The target is a YugN-like family protein from Cohnella.

Target sequence: MLIENTGLNGTQVDLATLDESAEKVGFIRWQWEYTRATYDLKLTDAGTNSDYFLRFSTRAVEGRLENPDAILAIEAVYIGRATFPHGMEYESPVPQPILNTATLRLNELRQLLA

Starting nanobody (VHH), numbered sequentially along the chain: QVQLVEYGGGSVQAGGYLRLSCVASGSISIPIREGWYRQAPGKERELVASISRRGRTKYADSVKGRFTISRDNAKNTVYLQMNSLKPEDTAVYYCAAKMVSPGGKEYWGQGTQVTVSS

The two are predicted to dock like this:
């Protein structure tokens, strides 16, 4: 599911700052290309015995992702149930405890980027 | 809001030097990038020098070896040291800062006049 009104969408930030801030919150960057990356935070729910990914997508608006001074824009924030091995599906409802935790982590990230 | 104010402009003879300061107030966040731009009458605004958040610098070819950009994060101030000034350096000099923000907001100072007489 998309998470709207995070205060993060459209944020422009340099790669080094985003990596540092995201790592402090617990995100891991996945990079496919020189211009796009996603940041993933895995959340485990005992009630459903399932994992969920809180993910945000980025693209480079200046430079390339091999350069710590590249400028990224955060495009979307979304959450879904993790599937094997690193996939995500959006049909399962996200448990409220997971949504609460995701909101707290997104608020922490926003504060670090402020 | 971020406000940028330039200081240090003025008139100088060719071969002289000036040091410009750009003082930021409001938000205390360190910008993604800061830069100096200039615009001579009847010409387009051009980049003179920029400094990234991590300290990497870029310079226009016309000023390399003569101008130096630097930053003092404790004072929220960016400097442009201008040496070996030439009449063609005459322009209004503007500082600009790009902030961590939705849409990547860029803030500009009001400009300071630099005049280099031969």

All structures and binding changes described here are computed predictions, not laboratory measurements.

The first mutant is R56T/P102I. In the starting binder, R56 in CDR2 lies against target D69 and forms a salt bridge with it, while P102 in CDR3 only grazes target G7, N9, G10 and T11. Relative to the start, the pair makes the predicted interaction stronger. T56 hydrogen-bonds to D69, I102 rests on G10, and binder I32 gains contact with target D14. Closer packing may outweigh the lost salt bridge, although neither swap can be credited alone. This mutant becomes the template, the best design so far and the one on which further swaps are made.

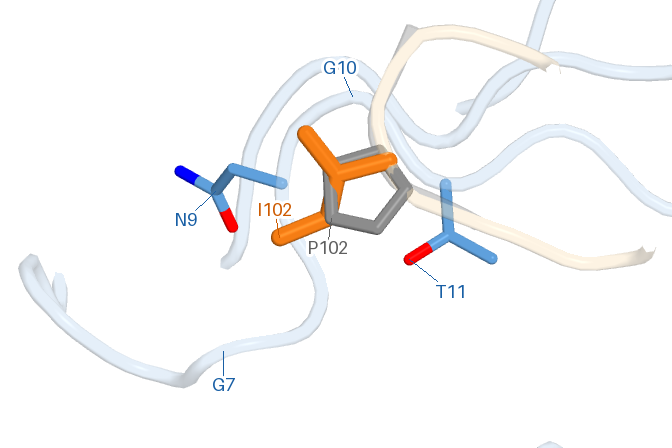
P102I near target G7, N9, G10 and T11, with the old side chain in gray, the new one in orange and target residues in blue. Each close-up shows one of several predicted models, with close polar atoms joined by dashes; the description keeps to bonds found in a majority of the models.

S101L/I102P changes adjacent CDR3 residues: S101, whose backbone hydrogen-bonds to that of target Q12, and I102, which sits on target G10. In silico, the pair should lower affinity sharply. The binder can no longer be placed reliably on the target. Because proline was accommodated at 102 in the starting design, leucine is the likelier cause, but it is not isolated here. The template is kept.

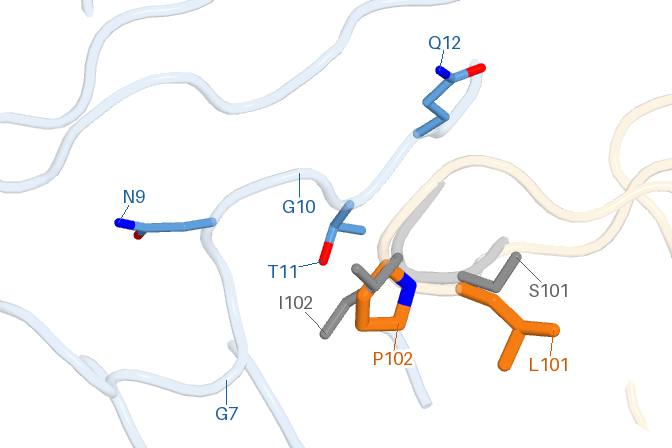
S101L/I102P with target G7 and N9 through Q12.

T56Q replaces the binder threonine that hydrogen-bonds to target D69. Carrying it, the binder is essentially unchanged in predicted binding. Q56 makes only marginal contact with D69, which suggests that the threonine's hydrogen bond contributes little. The template retains T56.

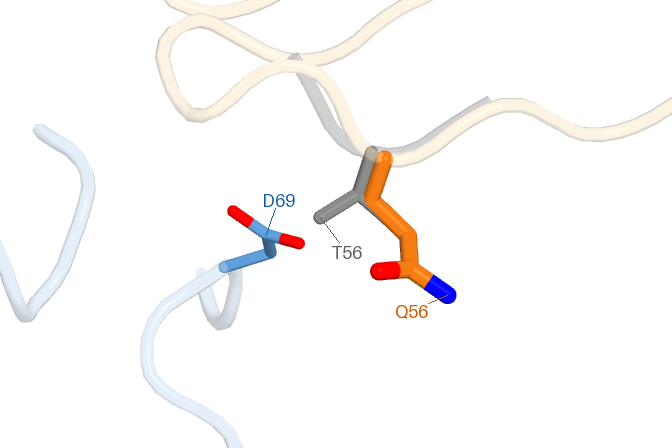
T56Q beside target D69.

S101R puts a long, charged side chain on the binder residue that pairs with the backbone of target Q12. It is expected to weaken binding greatly. The backbone hydrogen bond survives, but binder I30 loses its packing against target L113. Arginine may be hard to accommodate where the two backbones meet, shifting the binder as a result. The swap is dropped.

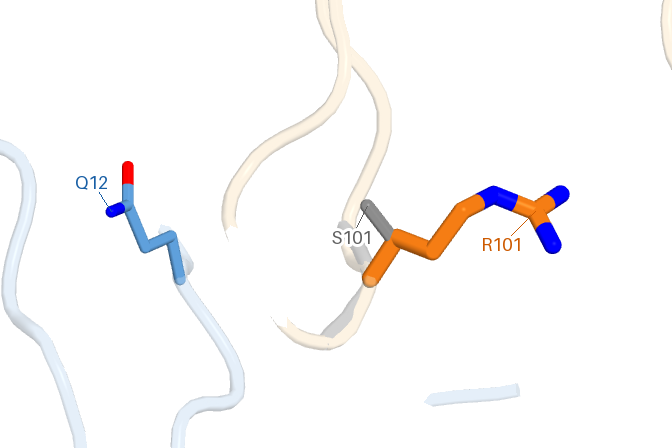
S101R beside target Q12.

R54Y/I102S alters binder R54 in CDR2, which lies against target A16 and P68, and I102, which contacts target G10. Under these swaps, the modelled interface becomes much weaker. Y54 keeps A16 and hydrogen-bonds to target T17 but gives up P68. S102 merely brushes target N9, G10 and T11, and binder I30 loses contact with target L113. Reduced packing and the removal of a positive charge near target D69 could both contribute. Neither swap is kept.

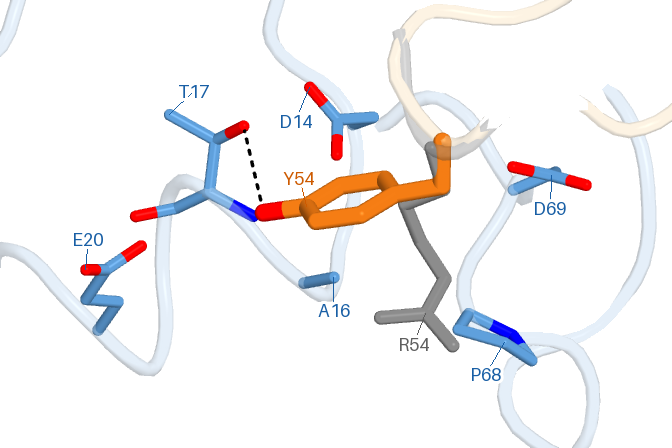
R54Y among target D14, A16, T17, E20, P68 and D69.

S101V places a branched, nonpolar residue at the binder's backbone link to target Q12. Compared with the template, it makes the predicted interaction far weaker. As with arginine, the link persists while binder I30 comes away from target L113. Since valine is uncharged and fairly compact, the position may tolerate little more bulk than serine, or may benefit from its hydroxyl. Serine stays.

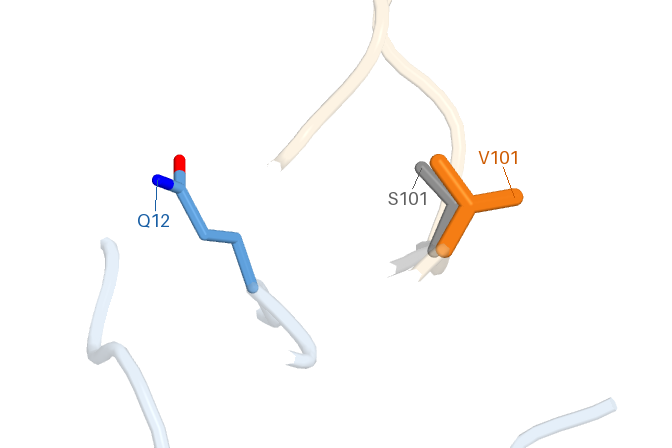
S101V beside target Q12.

S101N exchanges the same serine, still paired with target Q12, for a somewhat larger polar residue. By computation, this should lower affinity, though less severely than arginine or valine. The backbone hydrogen bond is again intact, so the contacts do not explain the loss. A modest polar side chain may simply be a closer substitute for serine. The template is unchanged.

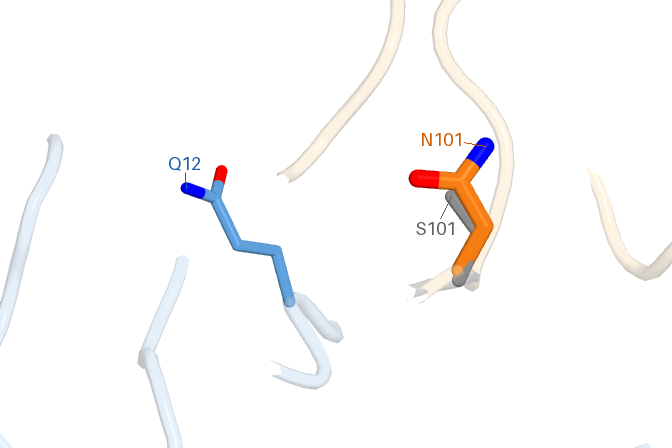
S101N beside target Q12.

R53D/V100Y replaces binder R53, a hydrogen-bond partner of target T17, and V100, which nestles against target V13 and L113. With both swaps, the binder is severely impaired in predicted binding. No dependable binding arrangement emerges, so new contacts cannot be assigned. Aspartate reverses the charge and shortens the reach at 53, and tyrosine may be too large for the nonpolar patch at 100; either could be responsible. Both are discarded.

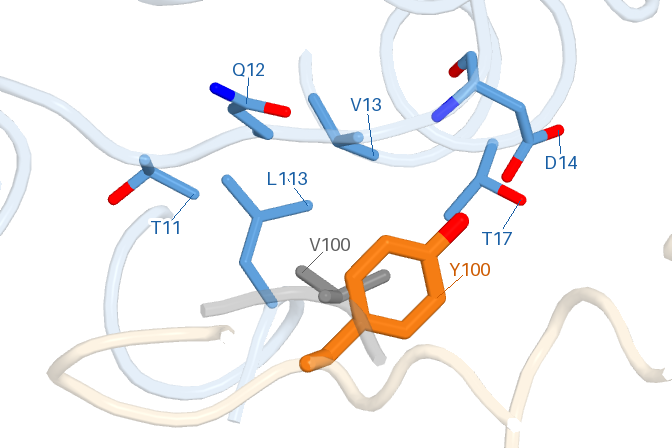
V100Y, laid onto the template's pose, with target T11 through D14, T17 and L113.

T56H/I102H introduces histidine at two binder positions, one hydrogen-bonded to target D69 and the other resting on target G10. The pair is expected to weaken binding. H56 scarcely reaches D69, whereas H102 keeps the G10 contact and adds a hydrogen bond to the backbone of target N9. The new bond evidently does not offset the costs, which may include stripping water from a polar ring. The template keeps T56 and I102.

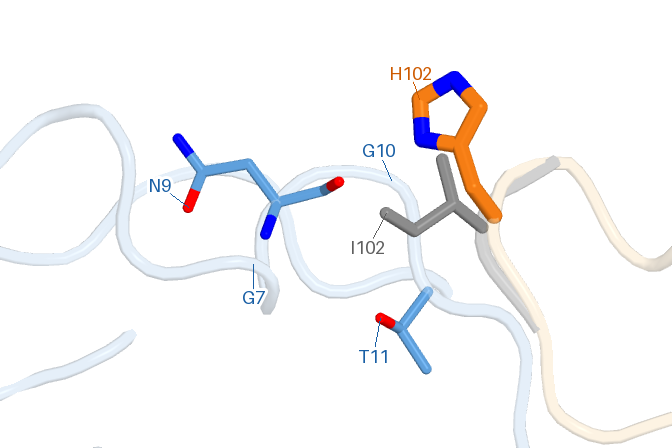
I102H with target G7, N9, G10 and T11.

G104Y adds an aromatic ring to a CDR3 glycine that only skims target Q12. With this swap, the computed interface becomes far weaker. Y104 engages Q12 no better, although binder I102 gains packing against target T11. The contacts do not account for the loss; the loop may need a backbone shape that glycine adopts more easily than other residues. G104 is retained.

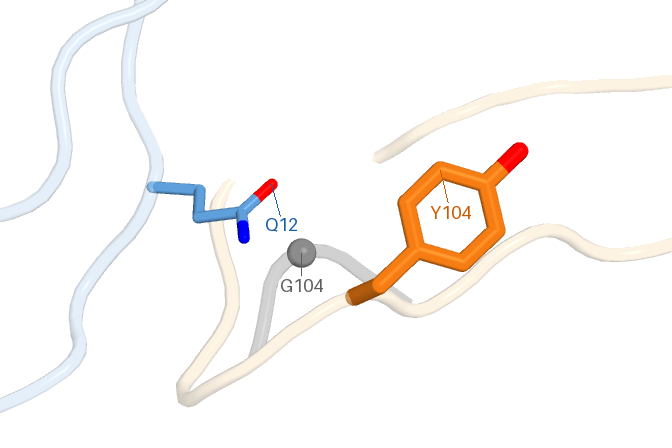
G104Y beside target Q12.

V100I adds one carbon to the binder side chain that meets target V13 and L113. Relative to the template, it makes the predicted interaction stronger. I100 has the same two partners and probably fills the nonpolar space beside them more completely. Binder I30 loses its contact with L113 here too, so that loss alone is unlikely to explain the earlier setbacks. V100I joins R56T/P102I in the template.

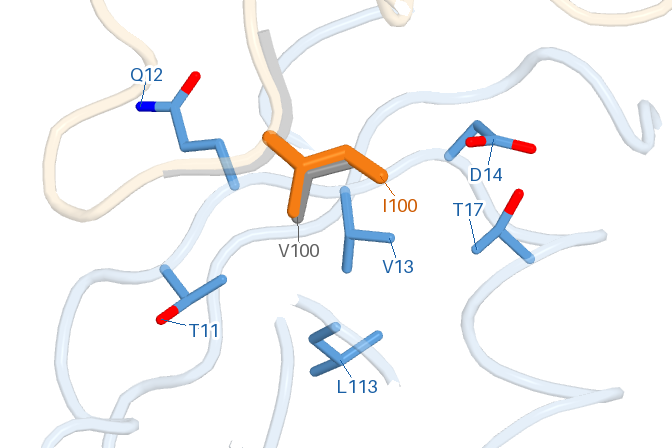
V100I with target T11, Q12, V13, D14, T17 and L113.

R53Q/S101N changes the binder residues that hydrogen-bond to target T17 and to the backbone of target Q12. In silico, it should lower affinity substantially. Both bonds remain, and binder R54 even gains a salt bridge to target D69, so the contacts offer no clear reason. S101N alone was unfavorable on the previous template, and the larger drop here hints that losing arginine at 53 adds a cost. The mutant is set aside.

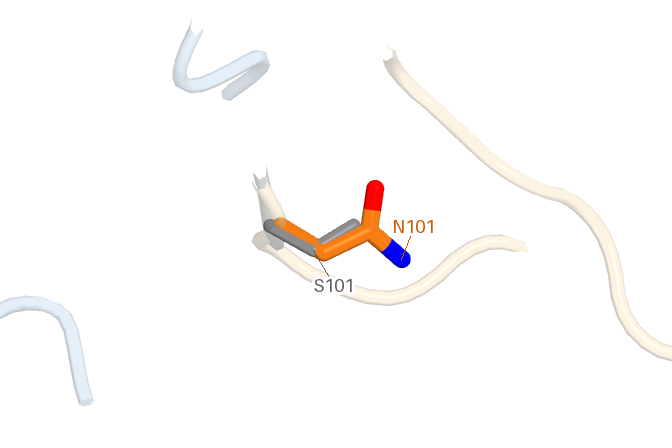
S101N, with no target residue near enough to be drawn.

K98H/I102Q alters K98 in CDR3, which hydrogen-bonds to target Q12 and lies along target I71, together with I102 over target G10. Carrying the pair, the binder is predicted to bind less well than the template. H98 preserves both of the lysine's contacts. Q102 trades G10 for packing against target G7 and a hydrogen bond to the backbone of target N9, and binder I32 loses contact with target D14. Lost charge at 98 or lost nonpolar packing at 102 may be at fault. Neither swap is carried forward.

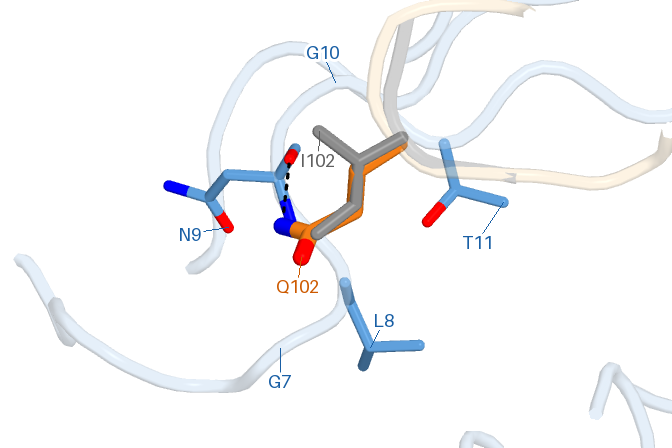
I102Q with target G7 through T11.

K98L/S101G replaces the same binder lysine, in contact with target Q12 and I71, and removes the side chain of the serine paired with the Q12 backbone. It is expected to weaken binding. G101 maintains the backbone bond, but L98 has no polar group to offer Q12 and hardly meets I71. Lysine's long stem and polar tip seem to suit this site, though added flexibility at 101 could also matter. The template stands.

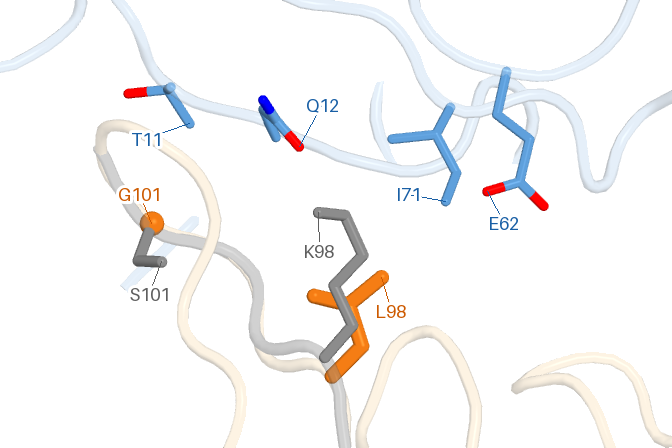
K98L/S101G with target T11, Q12, E62 and I71.

S29Q/R33K changes two CDR1 residues: S29, in faint contact with target A114, and R33, which forms a salt bridge with target E62. Under these swaps, the modelled interface becomes stronger. K33 preserves the salt bridge, and Q29 only grazes target L113 and A114. Elsewhere, binder R53 gains packing against target T17 and binder R54 forms a salt bridge with target D69, while binder I32 loses contact with target D14. A small repositioning may seat CDR2 better, but the effects of the two swaps cannot be separated. Both enter the template.

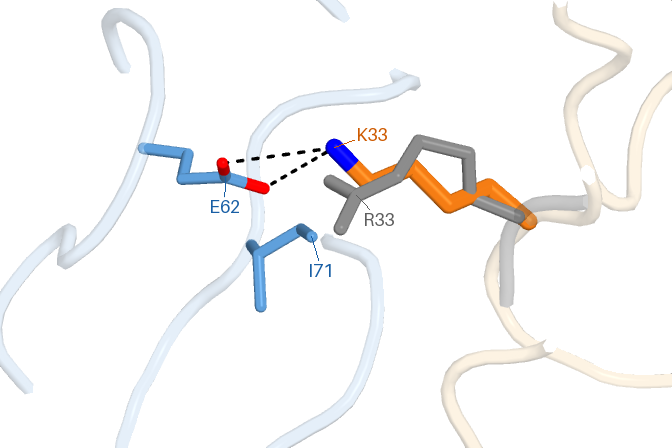
R33K with target E62 and I71.

Q29L/G104T replaces two binder residues that make only slight contact, Q29 with target L113 and A114, and G104 with target Q12. Against the template, it makes the predicted interaction much weaker. L29 remains peripheral and T104 gains a hydrogen bond to Q12, but binder R53 and I100 lose their packing against target T17 and L113, respectively. As with G104Y, replacing the glycine may distort CDR3, although a contribution from L29 cannot be excluded. The mutant is not adopted.

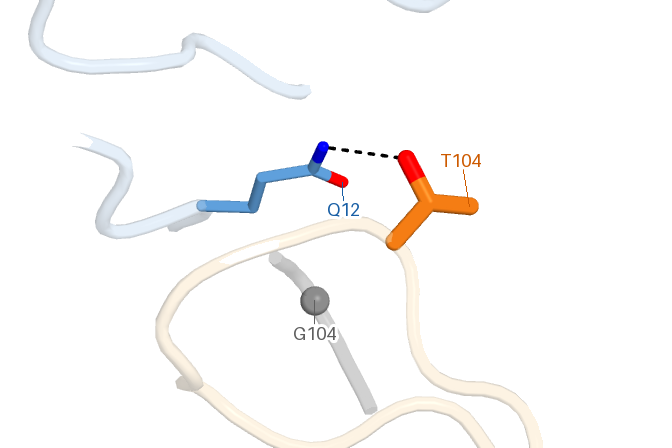
G104T beside target Q12.

The best design overall carries S29Q/R33K/R56T/V100I/P102I. Its interface is modelled with confidence, and its predicted binding is far better than that of the starting nanobody.

Final sequence: QVQLVEYGGGSVQAGGYLRLSCVASGSIQIPIKEGWYRQAPGKERELVASISRRGTTKYADSVKGRFTISRDNAKNTVYLQMNSLKPEDTAVYYCAAKMISIGGKEYWGQGTQVTVSS

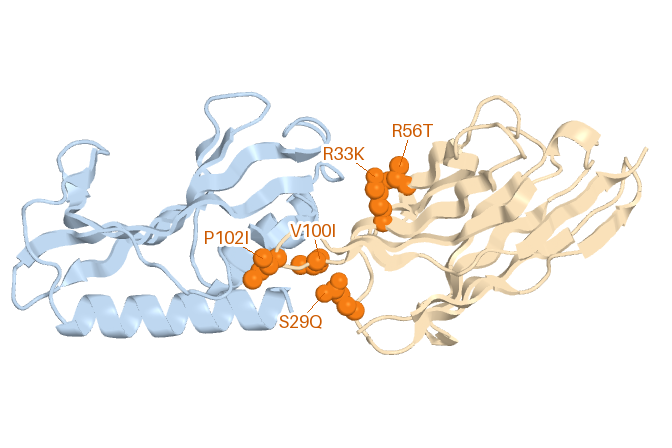
The whole final complex, with the target in pale blue, the binder in pale orange and the side chains that differ from the start as orange spheres.

The predictions favor a binder whose CDR3 runs along the target strand from G10 to D14, with backbone hydrogen bonds from binder S101 to target Q12 and from binder G103 to target G10. Aliphatic side chains surround this pairing. Isoleucine is preferred to valine at binder position 100, against target V13 and L113, while binder I102 covers target G10 and binder I32 meets target Q12, V13 and I71. Lysine suits binder position 98, where it both bonds to target Q12 and lies along I71.

Basic and small polar residues complete the favored interface. Binder K33 pairs with target E62, as arginine also can. In CDR2, R53 engages target T17, and R54 rests on target A16 and P68 while forming a salt bridge to D69. Binder S52 and T56 hydrogen-bond to the same aspartate, although glutamine serves about as well at 56.

The predictions argue most directly against replacing binder S101 or G104 with larger residues. Mutants that remove R53, R54 or K98, put tyrosine at 100 or make 102 polar also fare worse, though each of those swaps is seen only alongside another. An added hydrogen bond is not enough to improve predicted binding when the packing around it is lost.